# Interface mutations in a minibinder designed against a Dehalococcoides CinA domain

The target was a CinA C-terminal domain-containing protein from Dehalococcoides, and the sequence used may represent one domain of it. The site was a mostly helical surface, bordered by loops and a stretch of strand, that mixed hydrophobic side chains with polar and charged ones. All structures and binding effects described here were computed, and none was measured.

Target sequence: MIDNLDYKLTALAGEIGQLLNKHKLSLGVTESATGGLVSHAITNIPGCSAYYLGSVTSYSNHIKQKLLGVSARILDTQGAVSMETACQMASGGRQLLGADICLSDTGIAGPDGETPSKPVGLFYLGLAAPKDVKAFERRFTGSREEIKYQAAIAVLEILKEYLKGISGG

Starting 65-residue binder: SLELFKQPQYRMAGRQVGQAAEEYGVDLEVYAERFKEFVEENPDAEPVDWFKELDVILDELEAEQ

Co-folded model of the target and the binder:
Amino acid sequence: MIDNLDYKLTALAGEIGQLLNKHKLSLGVTESATGGLVSHAITNIPGCSAYYLGSVTSYSNHIKQKLLGVSARILDTQGAVSMETACQMASGGRQLLGADICLSDTGIAGPDGETPSKPVGLFYLGLAAPKDVKAFERRFTGSREEIKYQAAIAVLEILKEYLKGISGG
Amino acid sequence: SLELFKQPQYRMAGRQVGQAAEEYGVDLEVYAERFKEFVEENPDAEPVDWFKELDVILDELEAEQ
């Protein structure tokens, strides 16, 4: 399972790099529960420095607020695992890193950390562009590591679809 | 005033306005109108600026209650 997920993630990161180069767009990433896995997959692709600017692993609410400007109100009322937080992480990261596009993920990788309304495997995945911001809810299953891989794959799939939409306009 | 949020780029801002108005008990129409005024006055503002302003407006509305 992990080997198959890692293969998928690596292939997707390569495909993303080709699309980013084609469109001459730069990429930033903000991560939480994925712990750097998205950034790791991107940096495994030779030549990624042409488009990849860097990442913030905003693992705590303090860092989300301090570095990415995520609203304290949103963290207090909706929580770190929310569509609103994903949007603000991506938007804040885009500004902080100076990227054309910035991704975000926030979620619950397990085996613990769920609440009555937020189960293990719940993720919100965000993408910010100059005048657009999107976020998506996803549910993943499996071990902690399998969930992290699935989330990394899903956020790169969102980026891929976004990049394909630019050329397909 | 809620027509702004039918535009795709403002959908997430609109979601936040609706949830915050309910959560904090502020007038939805007033909140939405003030954000619309901000967007009209700042056509080059980006999503990070929208979310920052939503907090500013909410602070103002709570202070007025």

The binder met the site through its helices 2 and 4 and the loop preceding helix 4. From helix 2, M12 rested on target M83, C87 and V133, while R15, Q16 and Q19 made polar contacts with target E84 and Q88. From helix 4, F51 lay against target C87, Q88, S91 and V133, and D59 and E62 paired with target R73. Every mutation below was made in the binder, and each mutant was built from and compared with the current lead, initially the starting design.

## The central packing and the loop before helix 4

Against the target, P47→M + W50→F made for a much worse binder in the prediction. P47 had fitted against target K131, D132 and V133, whereas W50 only grazed K131. The mutant could not be placed reliably, so its new contacts were unknown. A long, flexible methionine may have suited this spot less well than the compact proline, although the change at position 50 could also have contributed.

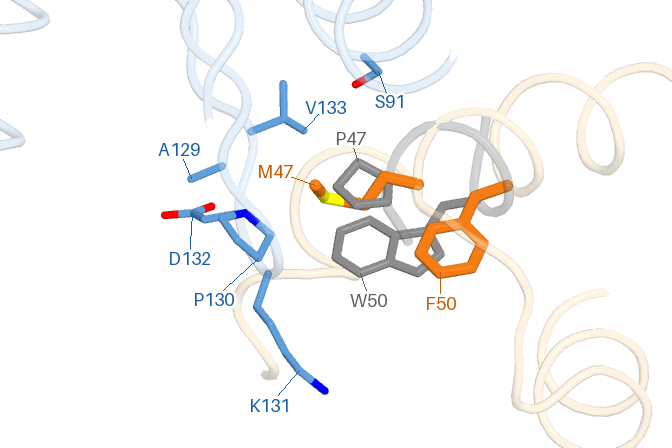
P47→M + W50→F near target S91 and A129 to V133, with old side chains in gray, new ones in orange and target residues in blue. In every panel, a dashed line is a polar contact in that particular model; a bond that most other predictions lack is treated as absent in the text.

For E46→L + D55→Q, predicted affinity fell far below that of the current lead. E46 had formed a salt bridge with target R94 and leaned on P130, and D55 had hydrogen-bonded to target S71. No dependable binding mode emerged. Leucine cannot pair with arginine, and glutamine is longer than aspartate and uncharged, so either mutation could have disrupted a polar contact.

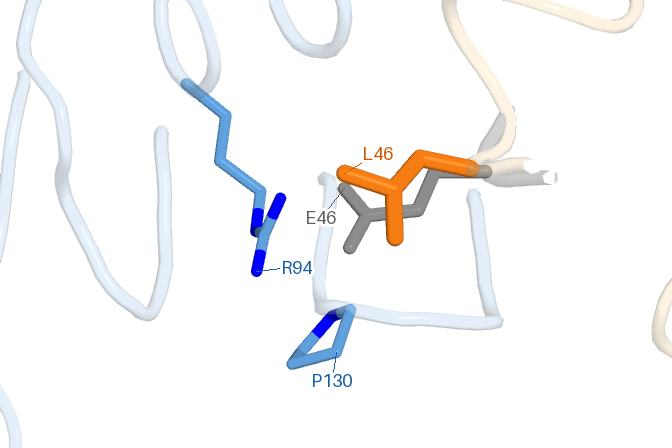
E46→L beside target R94 and P130, with the mutant superimposed on the earlier pose.

R15→L + Y24→S + E46→Y + F51→I was computed to bind much more weakly, and its position on the target was uncertain. The mutations removed the charges that R15 and E46 had offered to target E84 and R94. They also took away the ring of Y24, which had rested on target R73 and T77, and the central ring of F51. With so much changed, the loss could not be assigned to one position.

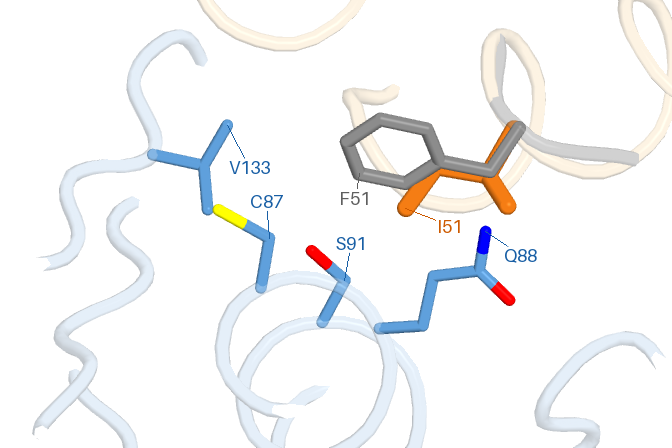
F51→I among target C87, Q88, S91 and V133, overlaid on the earlier pose.

With P47→Y + E62→K, the modelled binder appeared to bind less tightly. Its new contacts could not be established. Tyrosine added considerable bulk where proline had met target K131 to V133, and lysine put a positive charge where E62 had paired with target R73. Crowding and charge repulsion were both plausible causes.

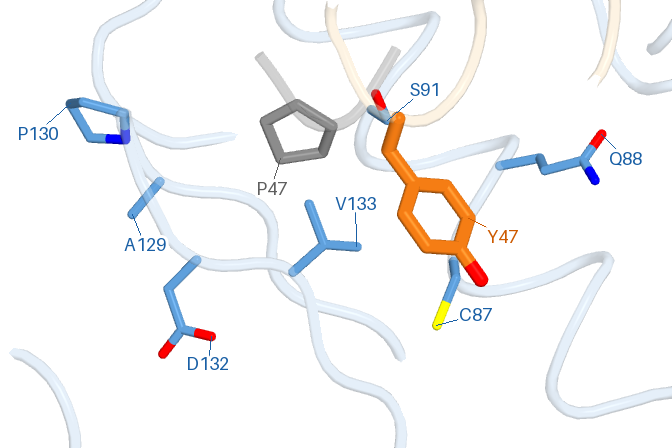
P47→Y near target C87, Q88, S91, A129, P130, D132 and V133.

The Q9→R + M12→L + R15→K + F51→M mutant was predicted to underperform the current lead by a wide margin. Q9 had only brushed target K131 and D132, but M12, R15 and F51 together had covered the patch around target M83 and C87. The substitutions in this patch kept hydrophobicity or charge, yet no reliable complex was obtained, which suggested that side-chain shape might matter too.

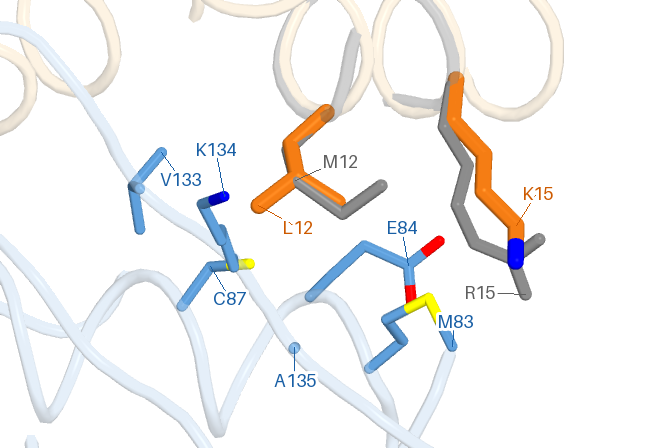
M12→L + R15→K near target M83, E84, C87 and V133 to A135, superimposed on the earlier pose.

Q9→E + R15→K + P43→L + F51→L likewise made for a far worse predicted binder, with no well-defined placement. P43 had hydrogen-bonded to target K131 through the backbone, and replacing a proline can alter the shape of a loop. Leucine also lacks the broad, flat face that F51 had presented to the target helix. Because this mutant and the previous one both changed R15 and F51, those effects remained entangled.

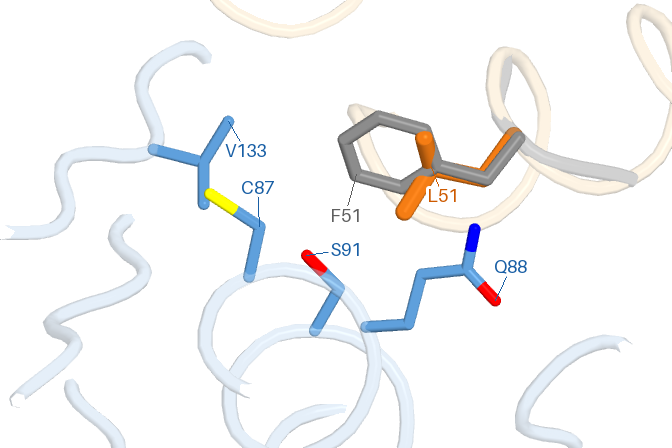
F51→L beside target C87, Q88, S91 and V133, shown on the earlier pose.

## Position 48 and the margins of the interface

For V48→Y, computed affinity decreased sharply relative to the current lead. Valine had sat against target S91 and Q95, and the much larger tyrosine gave no trustworthy pose. The single mutation was responsible for the loss in this sequence background, but the contacts did not show why.

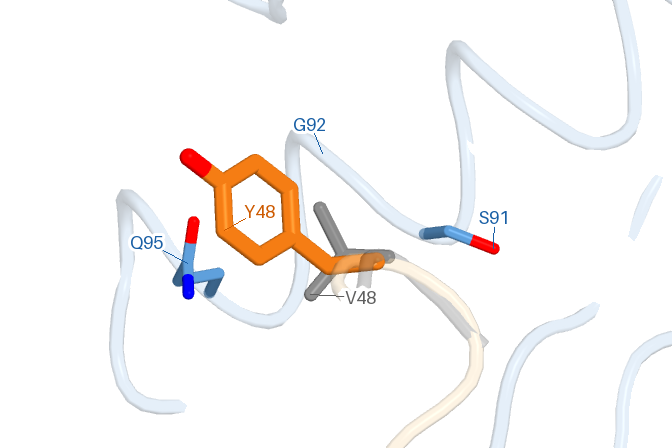
V48→Y beside target S91, G92 and Q95, overlaid on the earlier pose.

Calculations for E23→K + Y24→H + V48→T + L61→I gave weaker binding and left the pose unresolved. E23 and Y24 had both rested on target T77, with Y24 also reaching R73, while L61 had made no persistent contact. Lysine brought positive charge toward that arginine's neighborhood, and threonine made the contact with target S91 and Q95 more polar. Either might have been unfavorable.

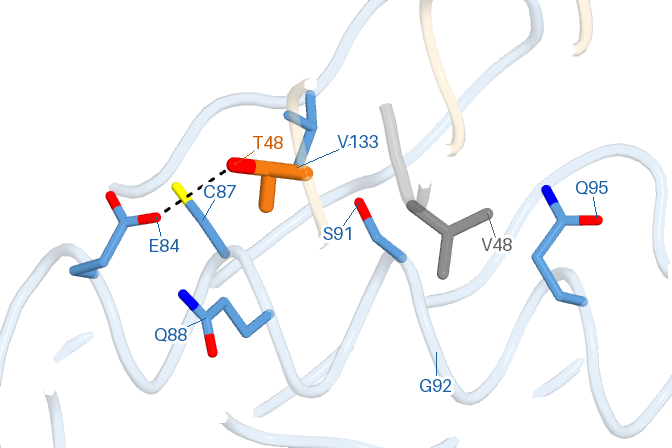
V48→T with target E84, C87, Q88, S91, G92, Q95 and V133.

With Y10→F, the binder was predicted to bind about as tightly as before. Neither residue at this loop position contacted the target consistently, so removing the hydroxyl presumably cost little. Nearby M12 lost its contact with target V133 without evident penalty. The mutation was not retained at this stage.

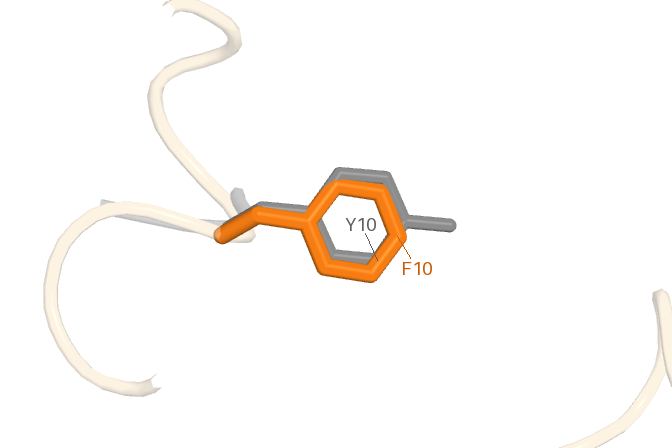
Y10→F, with no target residue close enough to be drawn.

Predicted binding of the E23→R + E46→I + L58→V + E62→K mutant fell well short of the current lead, and it could not be positioned with confidence. E46 and E62 had paired with target R94 and R73, L58 had lain along R73, and E23 had touched T77. Trading these acids for basic or hydrophobic residues probably made a poor match for the target's arginines.

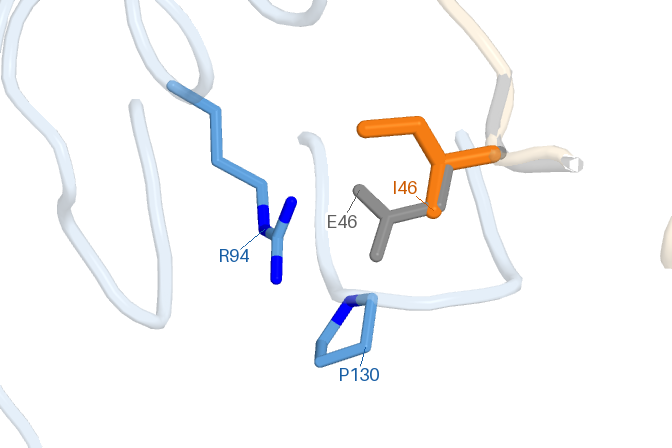
E46→I beside target R94 and P130, superimposed on the earlier pose.

E62→Y made for a much worse binder in the model, again without a dependable pose. Tyrosine can stack against arginine, but it cannot reproduce the salt bridge that E62 had made with target R73. Together with the mutants carrying lysine here, this isolated change suggested that the negative charge mattered, even with D59 still present. The starting design remained the current lead.

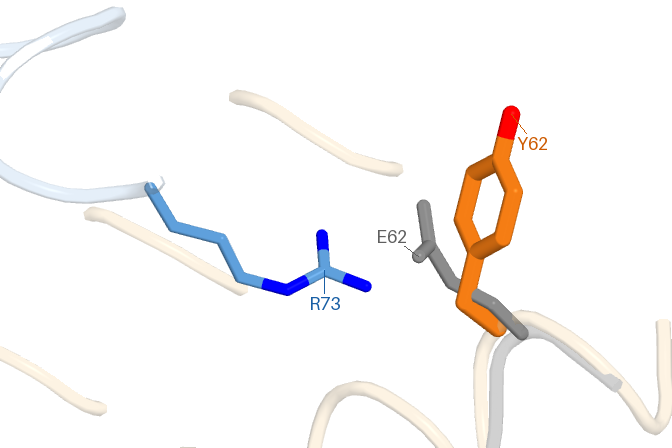
E62→Y beside target R73, shown on the earlier pose.

## Helix 2 and the approach to helix 4

For Y10→F + M12→I + D44→E + V48→Y, predicted affinity increased, and this mutant became the current lead. Y48 kept valine's contacts with target S91 and Q95 and extended over G92, where the absence of a side chain can leave room for a ring. I12 stayed on target M83 and C87 but did not reach V133. F10 remained clear of the target, and E44, like D44, only skimmed K131.

Alone, V48→Y had been strongly unfavorable and Y10→F roughly neutral, so the effect of the tyrosine evidently depended on its background. The shorter, branched I12 may have let the helices settle differently, but no mutant isolated that effect.

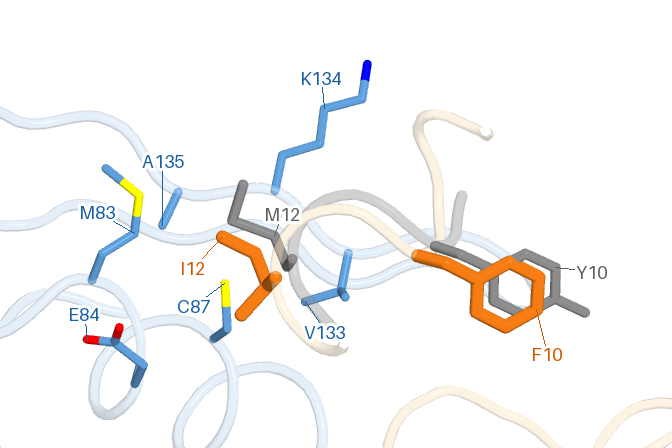
M12→I + Y10→F, with target M83, E84, C87 and V133 to A135.

E46→S was computed to weaken binding relative to the new lead and was discarded. Glutamate had paired with target R94 and rested on P130, whereas serine made only glancing contact with R94, Q95 and P130. This single mutation supported the inference that position 46 needed both reach and negative charge, consistent with the earlier mutants that replaced it.

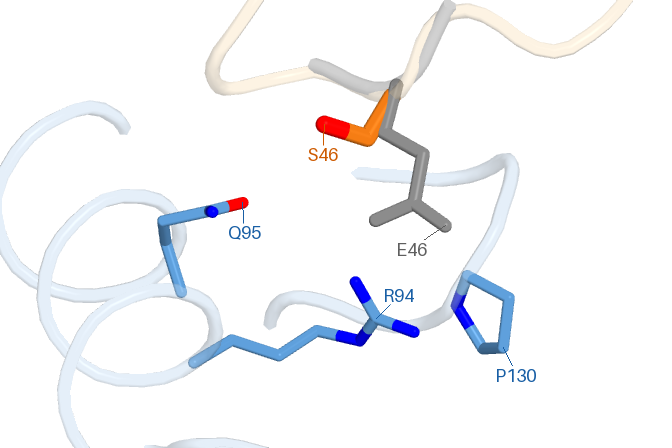
E46→S near target R94, Q95 and P130.

With R15→F + A45→V + E46→A + L58→Q, the binder appeared to bind far less tightly in the model, and no credible pose was found. The mutations removed the charges needed for the salt bridges to target E84 and R94 and made the residue lying along target R73 polar. They also added branching at A45, which had made a backbone hydrogen bond to target K131. Losing E46 probably accounted for part of the decline.

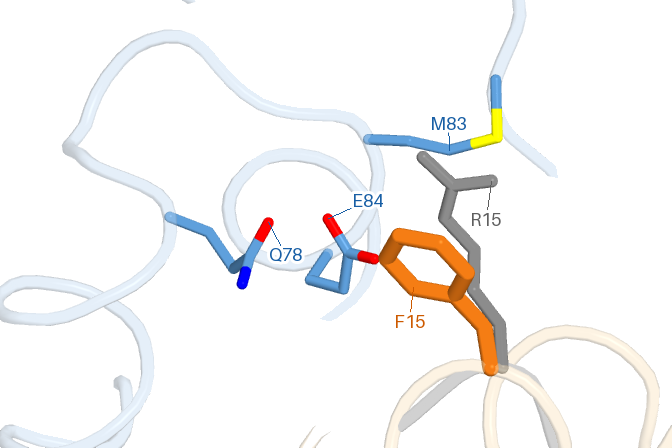
R15→F near target Q78, M83 and E84, overlaid on the earlier pose.

The R11→H mutant outperformed the current lead in predicted binding and replaced it. Neither arginine nor histidine at this helix 2 position made a lasting contact with the target, so the contacts did not explain the gain. An indirect effect on the binder's conformation or charge was possible.

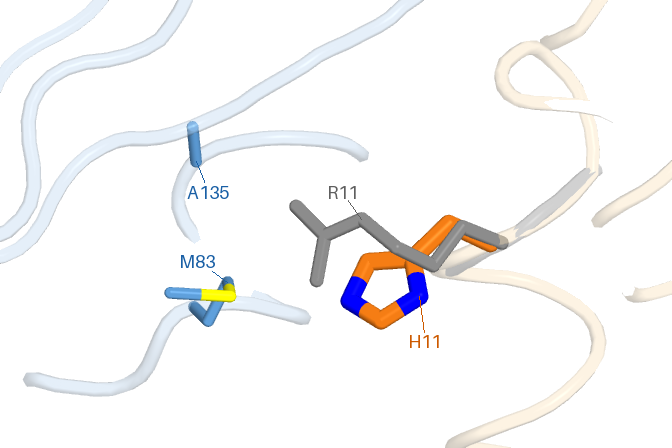
R11→H, with target M83 and A135.

Against the target, P47→S + Y48→F made for a better predicted binder, and both mutations were kept. S47 gave up proline's contacts with target K131 and D132, stayed against V133 and gained a hydrogen bond to S91. F48 covered target S91, G92 and Q95 as tyrosine had, suggesting that the hydroxyl was dispensable. A backbone hydrogen bond between binder E44 and target K131 was lost. A small polar residue may have suited position 47 better than the bulky ones tried earlier, although the two mutations were not tested separately.

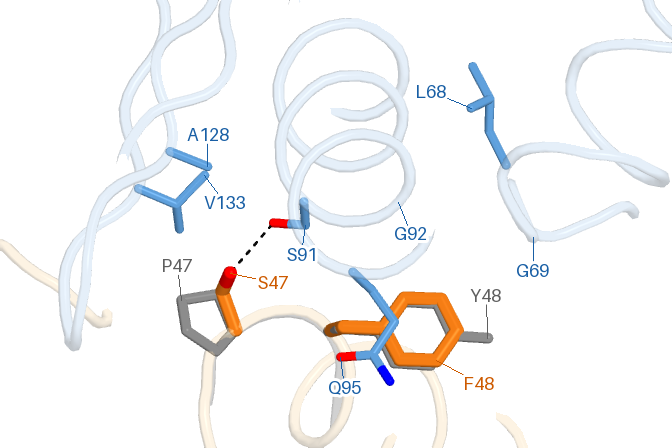
Y48→F + P47→S with target L68, G69, S91, G92, Q95, A128 and V133.

## What the target wanted from a binder

The best design overall carried Y10→F + R11→H + M12→I + D44→E + P47→S + V48→F. It was predicted to bind far better than the starting design, with a confidently modelled interface.

Final sequence: SLELFKQPQFHIAGRQVGQAAEEYGVDLEVYAERFKEFVEENPEAESFDWFKELDVILDELEAEQ

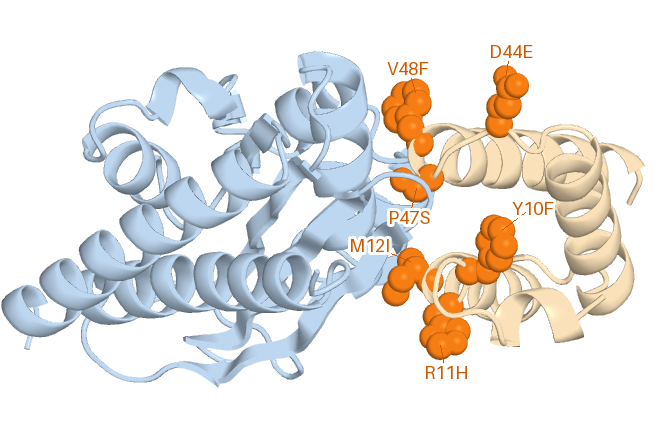
The final complex, with the target in pale blue, the binder in pale orange and side chains that differ from the start as orange spheres.

The predictions favored a hydrophobic center, with binder I12 on target M83 and C87 and binder F51 across C87, Q88, S91 and V133. Beside it, they favored a small hydrogen-bonding residue at position 47, facing target S91, and an aromatic ring at position 48, over G92 and Q95. That ring was favorable only in the company of other mutations.

Around this center, the favored designs matched the target's charges: binder E46 with R94, binder D59 and E62 with R73, and binder R15 with E84. They also retained hydrogen bonds from binder Q16, Q19 and D55, the backbone contact of P43 with target K131, and L58 along target R73.

The clearest changes to avoid, according to the predictions, were replacements of the acids at positions 46 and 62, each of which was unfavorable as a single mutation. Mutants that replaced R15 or F51, or placed a large residue at position 47, also had weaker predicted binding, although each carried other mutations as well.